Researcher: The target is a helix-turn-helix transcriptional regulator from Bacteroidota: MNDKAYTKWEEMSDKSLLDTIGDFIQSHRLTQNKTQNQVAKDAGISRSTLSLLERGEKVRIDSLIQVLRVLHLLYIMDVFKIQQEISPIEYAKIKKKQRKQASHPKSKNNKKTDVEW

The starting antibody Fv, numbered sequentially along each chain, is: VH: DVQLQESGPSLVKPSQTLSLTCSVTGDADSLNEISWIRKFPGNRLEYMGYVRRTGLTLYNPSLKSRISITRDTSKNQYYLDLNSVTTEDTATYYCANLEYGYWGQGTLVTVSA VL: DIVLTQSPATLSVTPGNSVSLSCRASQSIDDVVHWYQQKSHESPRLLIKYASTLMSGIPSRFRGRGRGTRFRLSINSVETEDFGMYFCQQDVLGVATFGGGTKLEIK

Computed backbone of the complex, before any changes:
């Protein structure tokens, strides 16, 4: 495996990766000068759940999402977008019609549906 | 269960570096961080800082220029280095996990010529 | 920095009587205060977390209350084993600070 100069993540245990996520959450909360009680309340979770998350313990993934939202860190969701190849036929149609999606595979998919906020 | 124990010299000369070790036994993997706290003569407690098992540190700003807290996960040991000590650094030093309330027994370090 | 001010500095009590110890924060810390007991030649012993949560193994005569900037630790019917130093501690924004302590001594 040679395509990434820094594959440090693959050498780490699941616990170490959870610790990394916990550090990220705690560091951003502290940088924003927010208490655990404030963030937990705004995220709709208990303070103890946030404490577990920050200590690298197991929490539900929706709890993580709720905390990321409160801390304004949802931009990391960009790495979860799936980019799909365009068929030769669709590609020919795009070039003729100059669709917005031709320059950015996810640009059409970038419109947020805010119903789920 | 978890036990913490401090070790190191009991006497350090001014201008030298104070170096202490915290050894963790028992369920060491349950602890996400180790803090260092000192108690001065007269019973005043001062929080010095922590290191998380990832190596991330947080230091009391009053000590930031002189303190280093590190760890060796293979030995379950945590280290405190305090540079350029003076007699005002004479205190009992504790390592602790504040989340669970585990404290070492403390070690008295005297700084004198 | 968040300063914790404990009062009184010394509290003399006859065993069997009840006492209340004060801890005041320089700014709101919600309920993020923890109480310790430290007897001579011993390490601090965590009694209460988050203002009111009694730790396992701590006698029920200990009770904490408070929110915001004012906190109290009560000991109902003080026993001879309760004499020693009591500290409040906060860590609401990362770096912990401790109060100056209250010495509980026999009258």
């Amino acid at each position: 495996m040679n395509d990434k100069a820094y594959t440090k993540w693959e050498e780490m245990s699941d616990k170490s990766l959870l610790d990394t996520i916990g550090d990220f959450i705690q560091s951003h909360r502290l940088t924003q000068n927010k208490t655990q009680n404030q963030v937990a309340k705004d995220a709709g979770i208990s303070r103890s759940t946030l404490s577990l998350l920050e200590r690298g313990e197991k929490v539900r993934i929706d709890s993580l999402i709720q905390v990321l939202r409160v801390l304004h860190l949802l931009y990391i969701m960009d790495v979860f977008k799936i980019q799909q190849e365009i068929s030769p036929i669709e590609y020919a149609k795009i070039k003729k019609k100059q669709r917005k999606q031709a320059s950015h595979p996810k640009s059409k998919n970038n419109k947020k549906t805010d119903v789920e906020w | 269960d978890v036990q913490l124990q401090e070790s190191g010299p009991s006497l350090v000369k001014p201008s030298q570096t104070l170096s202490l070790t915290c050894s963790v036994t028992g369920d060491a993997d349950s602890l996400n961080e180790i803090s260092w706290i000192r108690k001065f003569p007269g019973n005043r407690l001062e929080y010095m800082g922590y290191v998380r098992r990832t190596g991330l540190t947080l230091y009391n700003p009053s000590l930031k220029s002189r303190i280093s807290i590190t760890r060796d996960t293979s030995k379950n040991q945590y280290y405190l280095d305090l540079n350029s000590v003076t007699t005002e650094d004479t205190a009992t030093y504790y390592c602790a996990n504040l989340e669970y309330g585990y404290w070492g027994q403390g070690t008295l370090v005297t700084v004198s010529a | 920095d968040i300063v914790l001010t404990q009062s009184p500095a010394t509290l003399s009590v006859t065993p069997g009587n009840s006492v209340s110890l004060s801890c005041r924060a320089s700014q709101s810390i919600d309920d993020v205060v923890h109480w310790y007991q430290q007897k001579s030649h011993e390490s601090p012993r965590l009694l209460i977390k988050y203002a009111s949560t009694l730790m396992s193994g701590i006698p029920s005569r200990f009770r904490g209350r408070g929110r915001g900037t004012r906190f109290r630790l009560s000991i109902n019917s003080v026993e001879t084993e309760d004499f020693g130093m009591y500290f409040c501690q906060q860590d609401v924004l990362g770096v912990a600070t401790f109060g100056g302590g209250t010495k509980l001594e026999i009258k």

Modeller: Every structure and binding effect here is a model's prediction, and none comes from a laboratory measurement.

Researcher: With H: and L: marking the antibody's heavy and light chains, and target residues unprefixed, what does H:T54R do?

Modeller: It is predicted to boost binding, and becomes the reference, our best design so far. In CDR-H2, threonine sits against D19 and D23, hydrogen-bonding to D23. Arginine gives up that bond, but reaches M12, S16 and D19 and hydrogen-bonds to T20. A long, positive side chain probably suits this acidic stretch of helix.

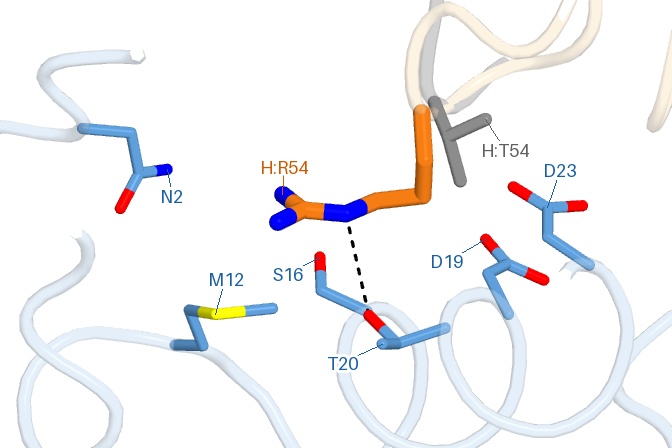
H:T54R is shown near M12, S16, D19, T20 and D23, with the old side chain gray, the new one orange and target residues blue. Here and below, any dashes link polar atoms that lie close in one sampled model; the discussion ignores those that don't recur across predictions.

Researcher: Next, H:N32H+L:V32E?

Modeller: The pair is predicted to boost binding, so both replacements join the reference. In CDR-H1, histidine rests on R55 as asparagine does. In CDR-L1, valine only grazes N37, whereas glutamate lies against it and hydrogen-bonds to its side chain and backbone. Elsewhere, H:R53 gains a bond to the R55 backbone, and the L:V92 backbone gains one to R29. Glutamate looks useful, but this step cannot divide the credit.

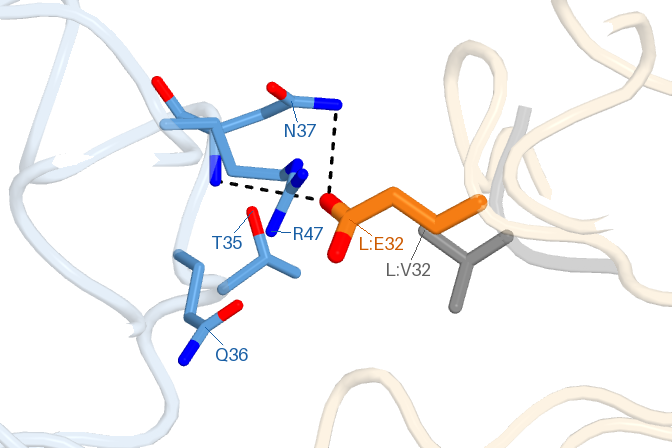
L:V32E is shown with T35, Q36, N37 and R47.

Researcher: What about H:Y50R+L:V92A?

Modeller: Another boost to binding is predicted, and both carry forward. Arginine keeps tyrosine's hydrogen bond to Q26. Alanine, in CDR-L3, keeps valine's contact with T35 and its backbone bond to R29. These unchanged contacts don't explain the gain.

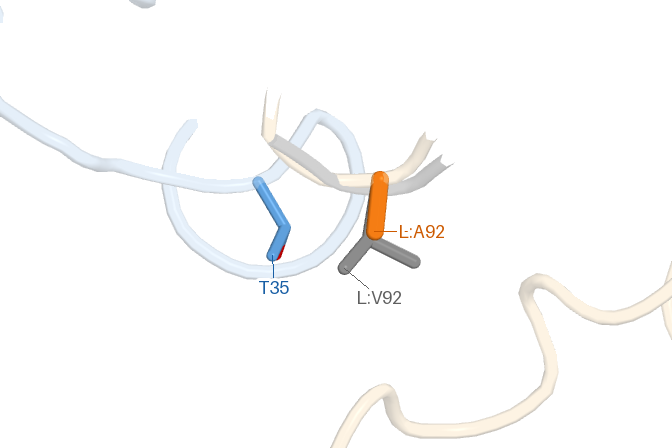
L:V92A is shown beside T35.

Researcher: And H:V51Y+H:G55T?

Modeller: This is predicted to diminish binding sharply, so the reference stands. Neither residue at H:51 holds a steady target contact. Threonine, unlike glycine, presses on D23 and S27. H:R54 gains a salt bridge to D23 but leaves M12 and D19, while H:R53 loses the R55 backbone. The added bulk may distort CDR-H2.

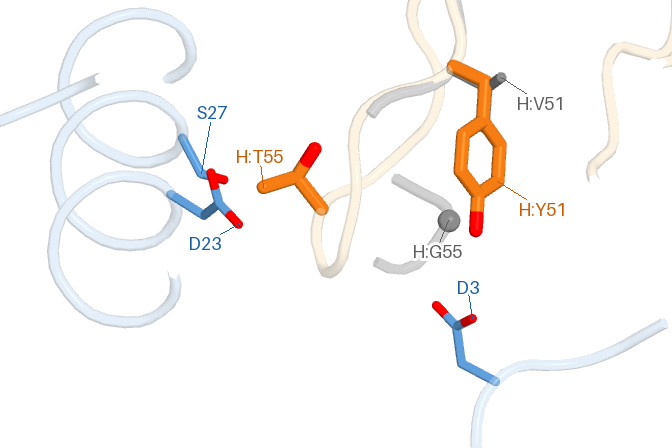
H:V51Y+H:G55T is shown near D23 and S27, with the old binder laid onto the new pose.

Researcher: What happens on going back with H:R54T+L:E32V?

Modeller: The reversal is predicted to diminish binding, and we keep the reference. Threonine regains its bond to D23 but lacks arginine's reach to M12 and T20. Valine cannot make glutamate's bonds to N37, and L:A92 lets go of R29 and T35. That fits the earlier gains, without separating the two positions.

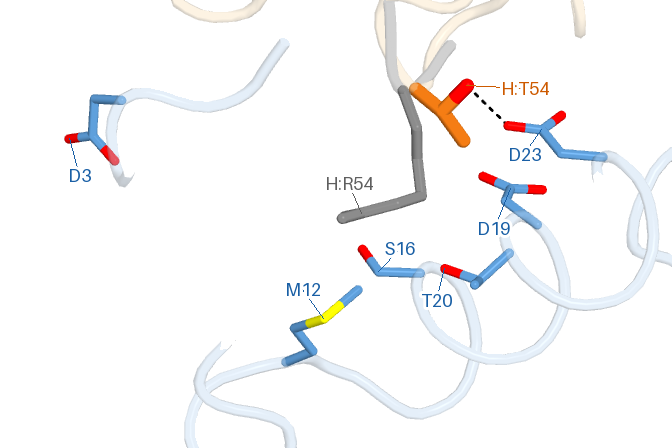
H:R54T is shown with M12, S16, D19, T20 and D23.

Researcher: How does H:L56M+L:A92Y fare?

Modeller: Predicted binding is greatly diminished, so neither is kept. Methionine lies on D23 like leucine. Tyrosine still meets T35, but the backbone bond to R29 disappears, and L:D30 and L:E32 loosen their hold on N37. The large ring may push the light-chain loops out of place.

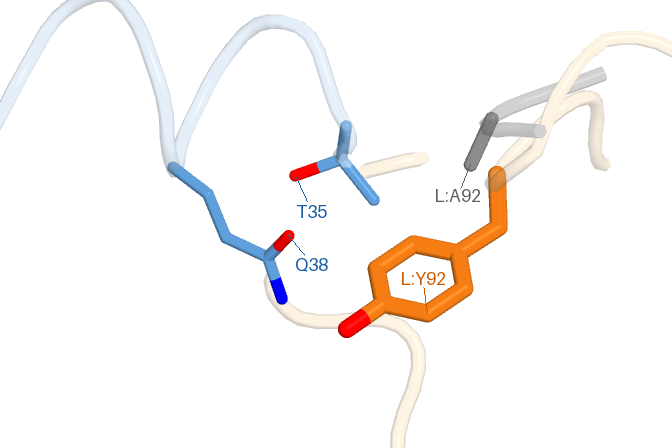
L:A92Y is shown with T35 and Q38.

Researcher: Then H:R50N+H:R52A?

Modeller: These are predicted to diminish binding severely, leaving the reference in place. Both arginines hydrogen-bond to Q26, and H:R52 also forms a salt bridge with D23 and bonds to the E54 backbone. Shorter, neutral residues presumably cannot span this network, but the variant's placement is too uncertain to describe new contacts.

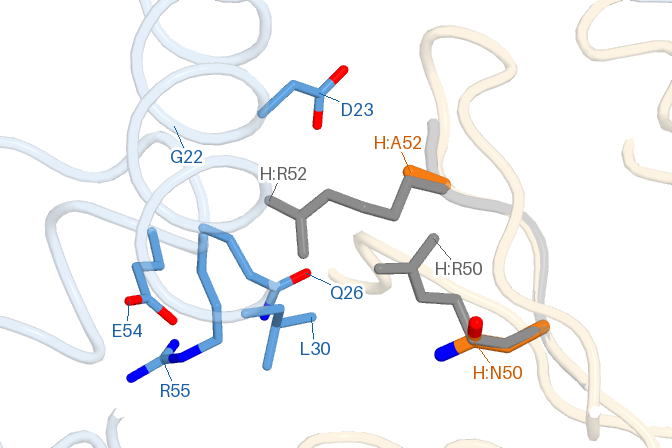
H:R50N+H:R52A is shown near D23, Q26 and E54, with the variant laid onto the earlier design's pose.

Researcher: Suppose we take H:R52F+L:Y50K?

Modeller: Binding is again predicted to diminish steeply, and both are dropped. Phenylalanine has neither the charge nor the hydrogen-bond donors of H:R52. In CDR-L2, tyrosine lies against R47 and bonds to it, while lysine would bring a like charge. Either could be responsible, and no reliable binding orientation emerges.

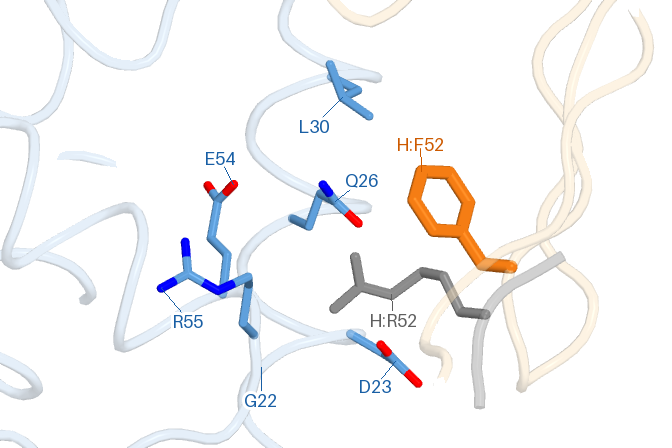
H:R52F is shown with D23, Q26, E54 and R55.

Researcher: What of H:R50Y+L:D31Y?

Modeller: That is predicted to diminish binding, so the reference holds. H:Y50 preserves the Q26 bond. L:Y31 keeps aspartate's bond to N37 and adds packing against N37 and R47. However, L:E32 shifts toward Q36 and R47, losing its packing and side-chain bond with N37, and H:R54 eases off T20. The new contacts may not repay those displaced.

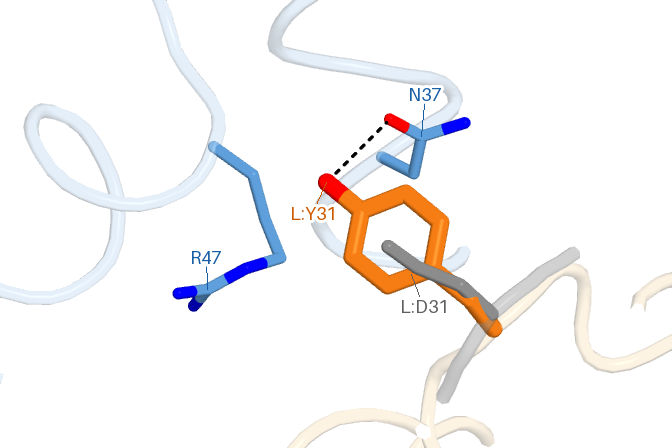
L:D31Y is shown with N37 and R47.

Researcher: And with H:H32E+H:L56R?

Modeller: The prediction is for much diminished binding, and neither stays. Glutamate retains histidine's contact with R55 and forms a salt bridge to K15, but sits near the negative D19 and D23. Arginine keeps leucine's D23 contact and adds a bond to S27. Meanwhile, H:R53 loses its D19 packing and R55 bond, and H:R54 leaves M12. Repulsion or crowding could outweigh the new bonds.

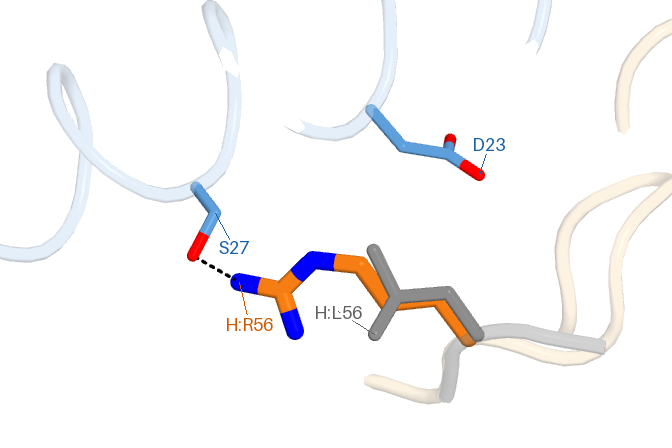
H:L56R is shown with D23 and S27.

Researcher: How about H:R54D+L:Y50R?

Modeller: They are predicted to diminish binding heavily, and are set aside. Aspartate abandons arginine's contacts with M12, D19 and T20 and lands by D23. The light-chain arginine lies against R47 without tyrosine's hydrogen bond. Both pair like charges, a likely cause, and bonds to the N37 backbone and R29 also go.

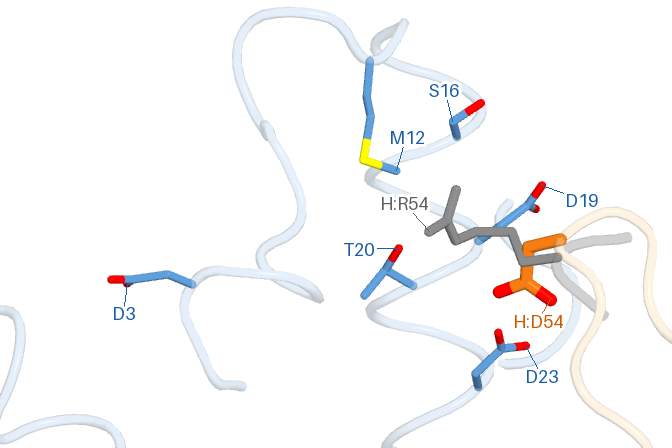
H:R54D is shown with M12, D19, T20 and D23.

Researcher: What does H:Y100M+L:L93S give?

Modeller: Substantially diminished binding is predicted, so the reference is unchanged. In CDR-H3, tyrosine hydrogen-bonds to R55, which methionine merely brushes. In CDR-L3, leucine nestles against the loop of N33, K34 and T35, while little serine only skims L30. L:A92 loses its R29 bond too. Either replacement could account for the decline.

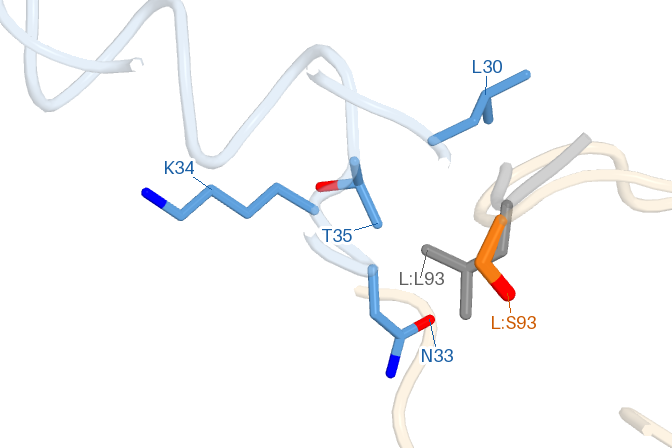
L:L93S is shown with L30, N33, K34 and T35.

Researcher: And H:L56M+H:L58Y?

Modeller: Binding is predicted to stay about level, so we retain the reference. Methionine touches D23 more lightly than leucine and grazes S27, while tyrosine turns a faint contact with L30 into real packing. These effects may cancel. Methionine being tolerated here points toward L:A92Y as the earlier problem, without proving it.

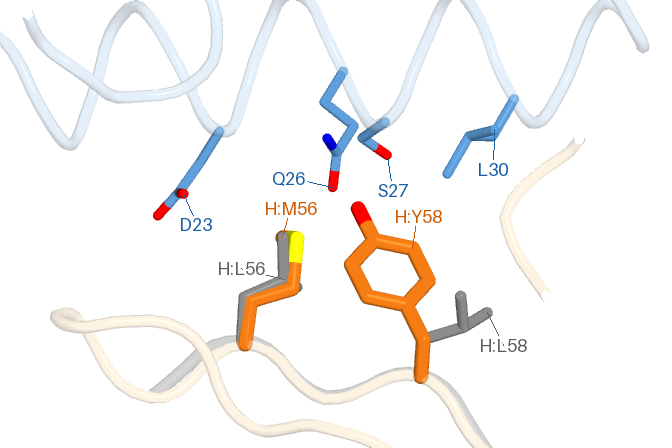
H:L56M+H:L58Y is shown with D23, Q26, S27 and L30.

Researcher: What comes of L:E32P+L:L93W?

Modeller: Together they are predicted to diminish binding, and neither is adopted. Proline cannot reproduce glutamate's bonds to N37, although the L:D30 backbone picks one up. Tryptophan covers N33 and T35 but misses leucine's contact with K34, and the R29 bond is lost. Its bulk may preserve only part of the fit.

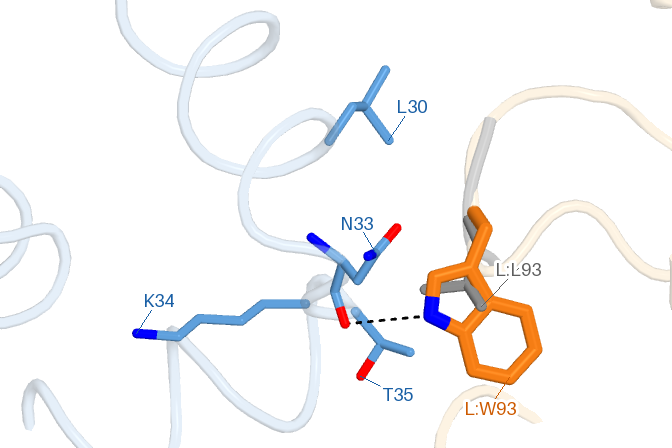
L:L93W is shown with L30, N33, K34 and T35.

Researcher: And L:L93D alone?

Modeller: By itself it is predicted to diminish binding sharply, and the reference remains. Aspartate loses leucine's packing on N33, K34 and T35, hardly reaching L30. The R29 bond goes as well, though L:D30 gains one to N37. This isolates the position, suggesting that nonpolar bulk serves better here than a negative charge, even with K34 in that loop.

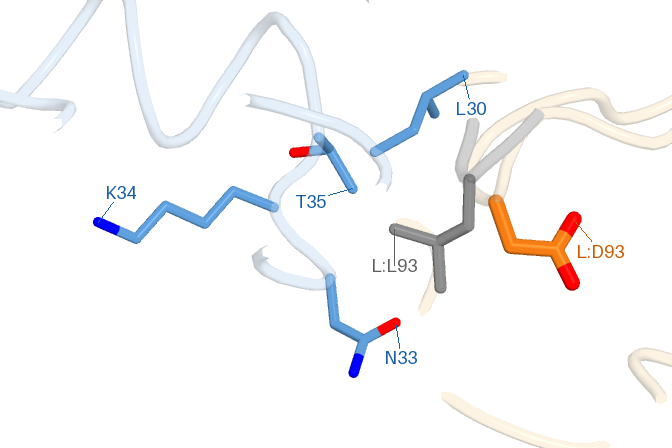
L:L93D is shown with L30, N33, K34 and T35.

Researcher: Which design is best overall?

Modeller: The reference from the third step, carrying H:N32H+H:Y50R+H:T54R+L:V32E+L:V92A. Its interface is modelled with confidence, and it is predicted to boost binding greatly over the start: VH: DVQLQESGPSLVKPSQTLSLTCSVTGDADSLHEISWIRKFPGNRLEYMGRVRRRGLTLYNPSLKSRISITRDTSKNQYYLDLNSVTTEDTATYYCANLEYGYWGQGTLVTVSA VL: DIVLTQSPATLSVTPGNSVSLSCRASQSIDDEVHWYQQKSHESPRLLIKYASTLMSGIPSRFRGRGRGTRFRLSINSVETEDFGMYFCQQDALGVATFGGGTKLEIK

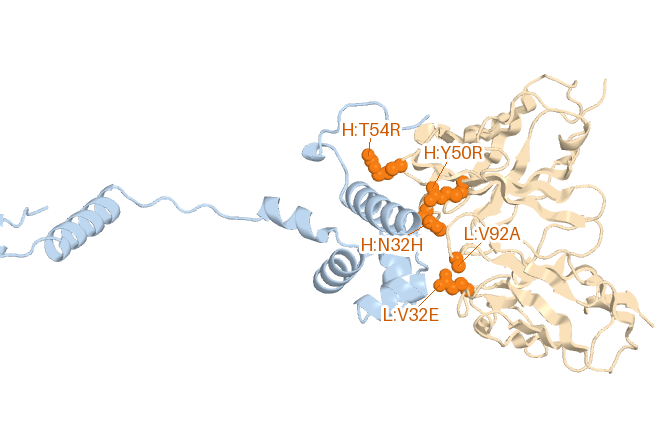
The final complex has the target pale blue, the binder pale orange and side chains that differ from the start as orange spheres.

Researcher: So what does this target want from a binder?

Modeller: The predictions favor long, positive hydrogen-bond donors in CDR-H2: H:R54 at D19 and T20, H:R53 at D19, H:R52 at D23, Q26 and E54, and H:R50 at Q26. Around R55, the best design places H:H32, the acidic H:E99 and the hydroxyl of H:Y100.

On the light chain, they favor acidic hydrogen-bond acceptors toward N37, notably L:E32, and tyrosine at L:50 against R47. CDR-L3 does best with a small residue at L:92, its backbone bonded to R29, and leucine at L:93 against the N33 to T35 loop.

They disfavor acids facing D19 and D23, positive residues facing R47, removing H:R52, added bulk at H:51 with H:55 or at L:92, and short polar residues at L:93. Most of this rests on paired replacements, so the evidence for individual positions is firmest at H:54 and L:93.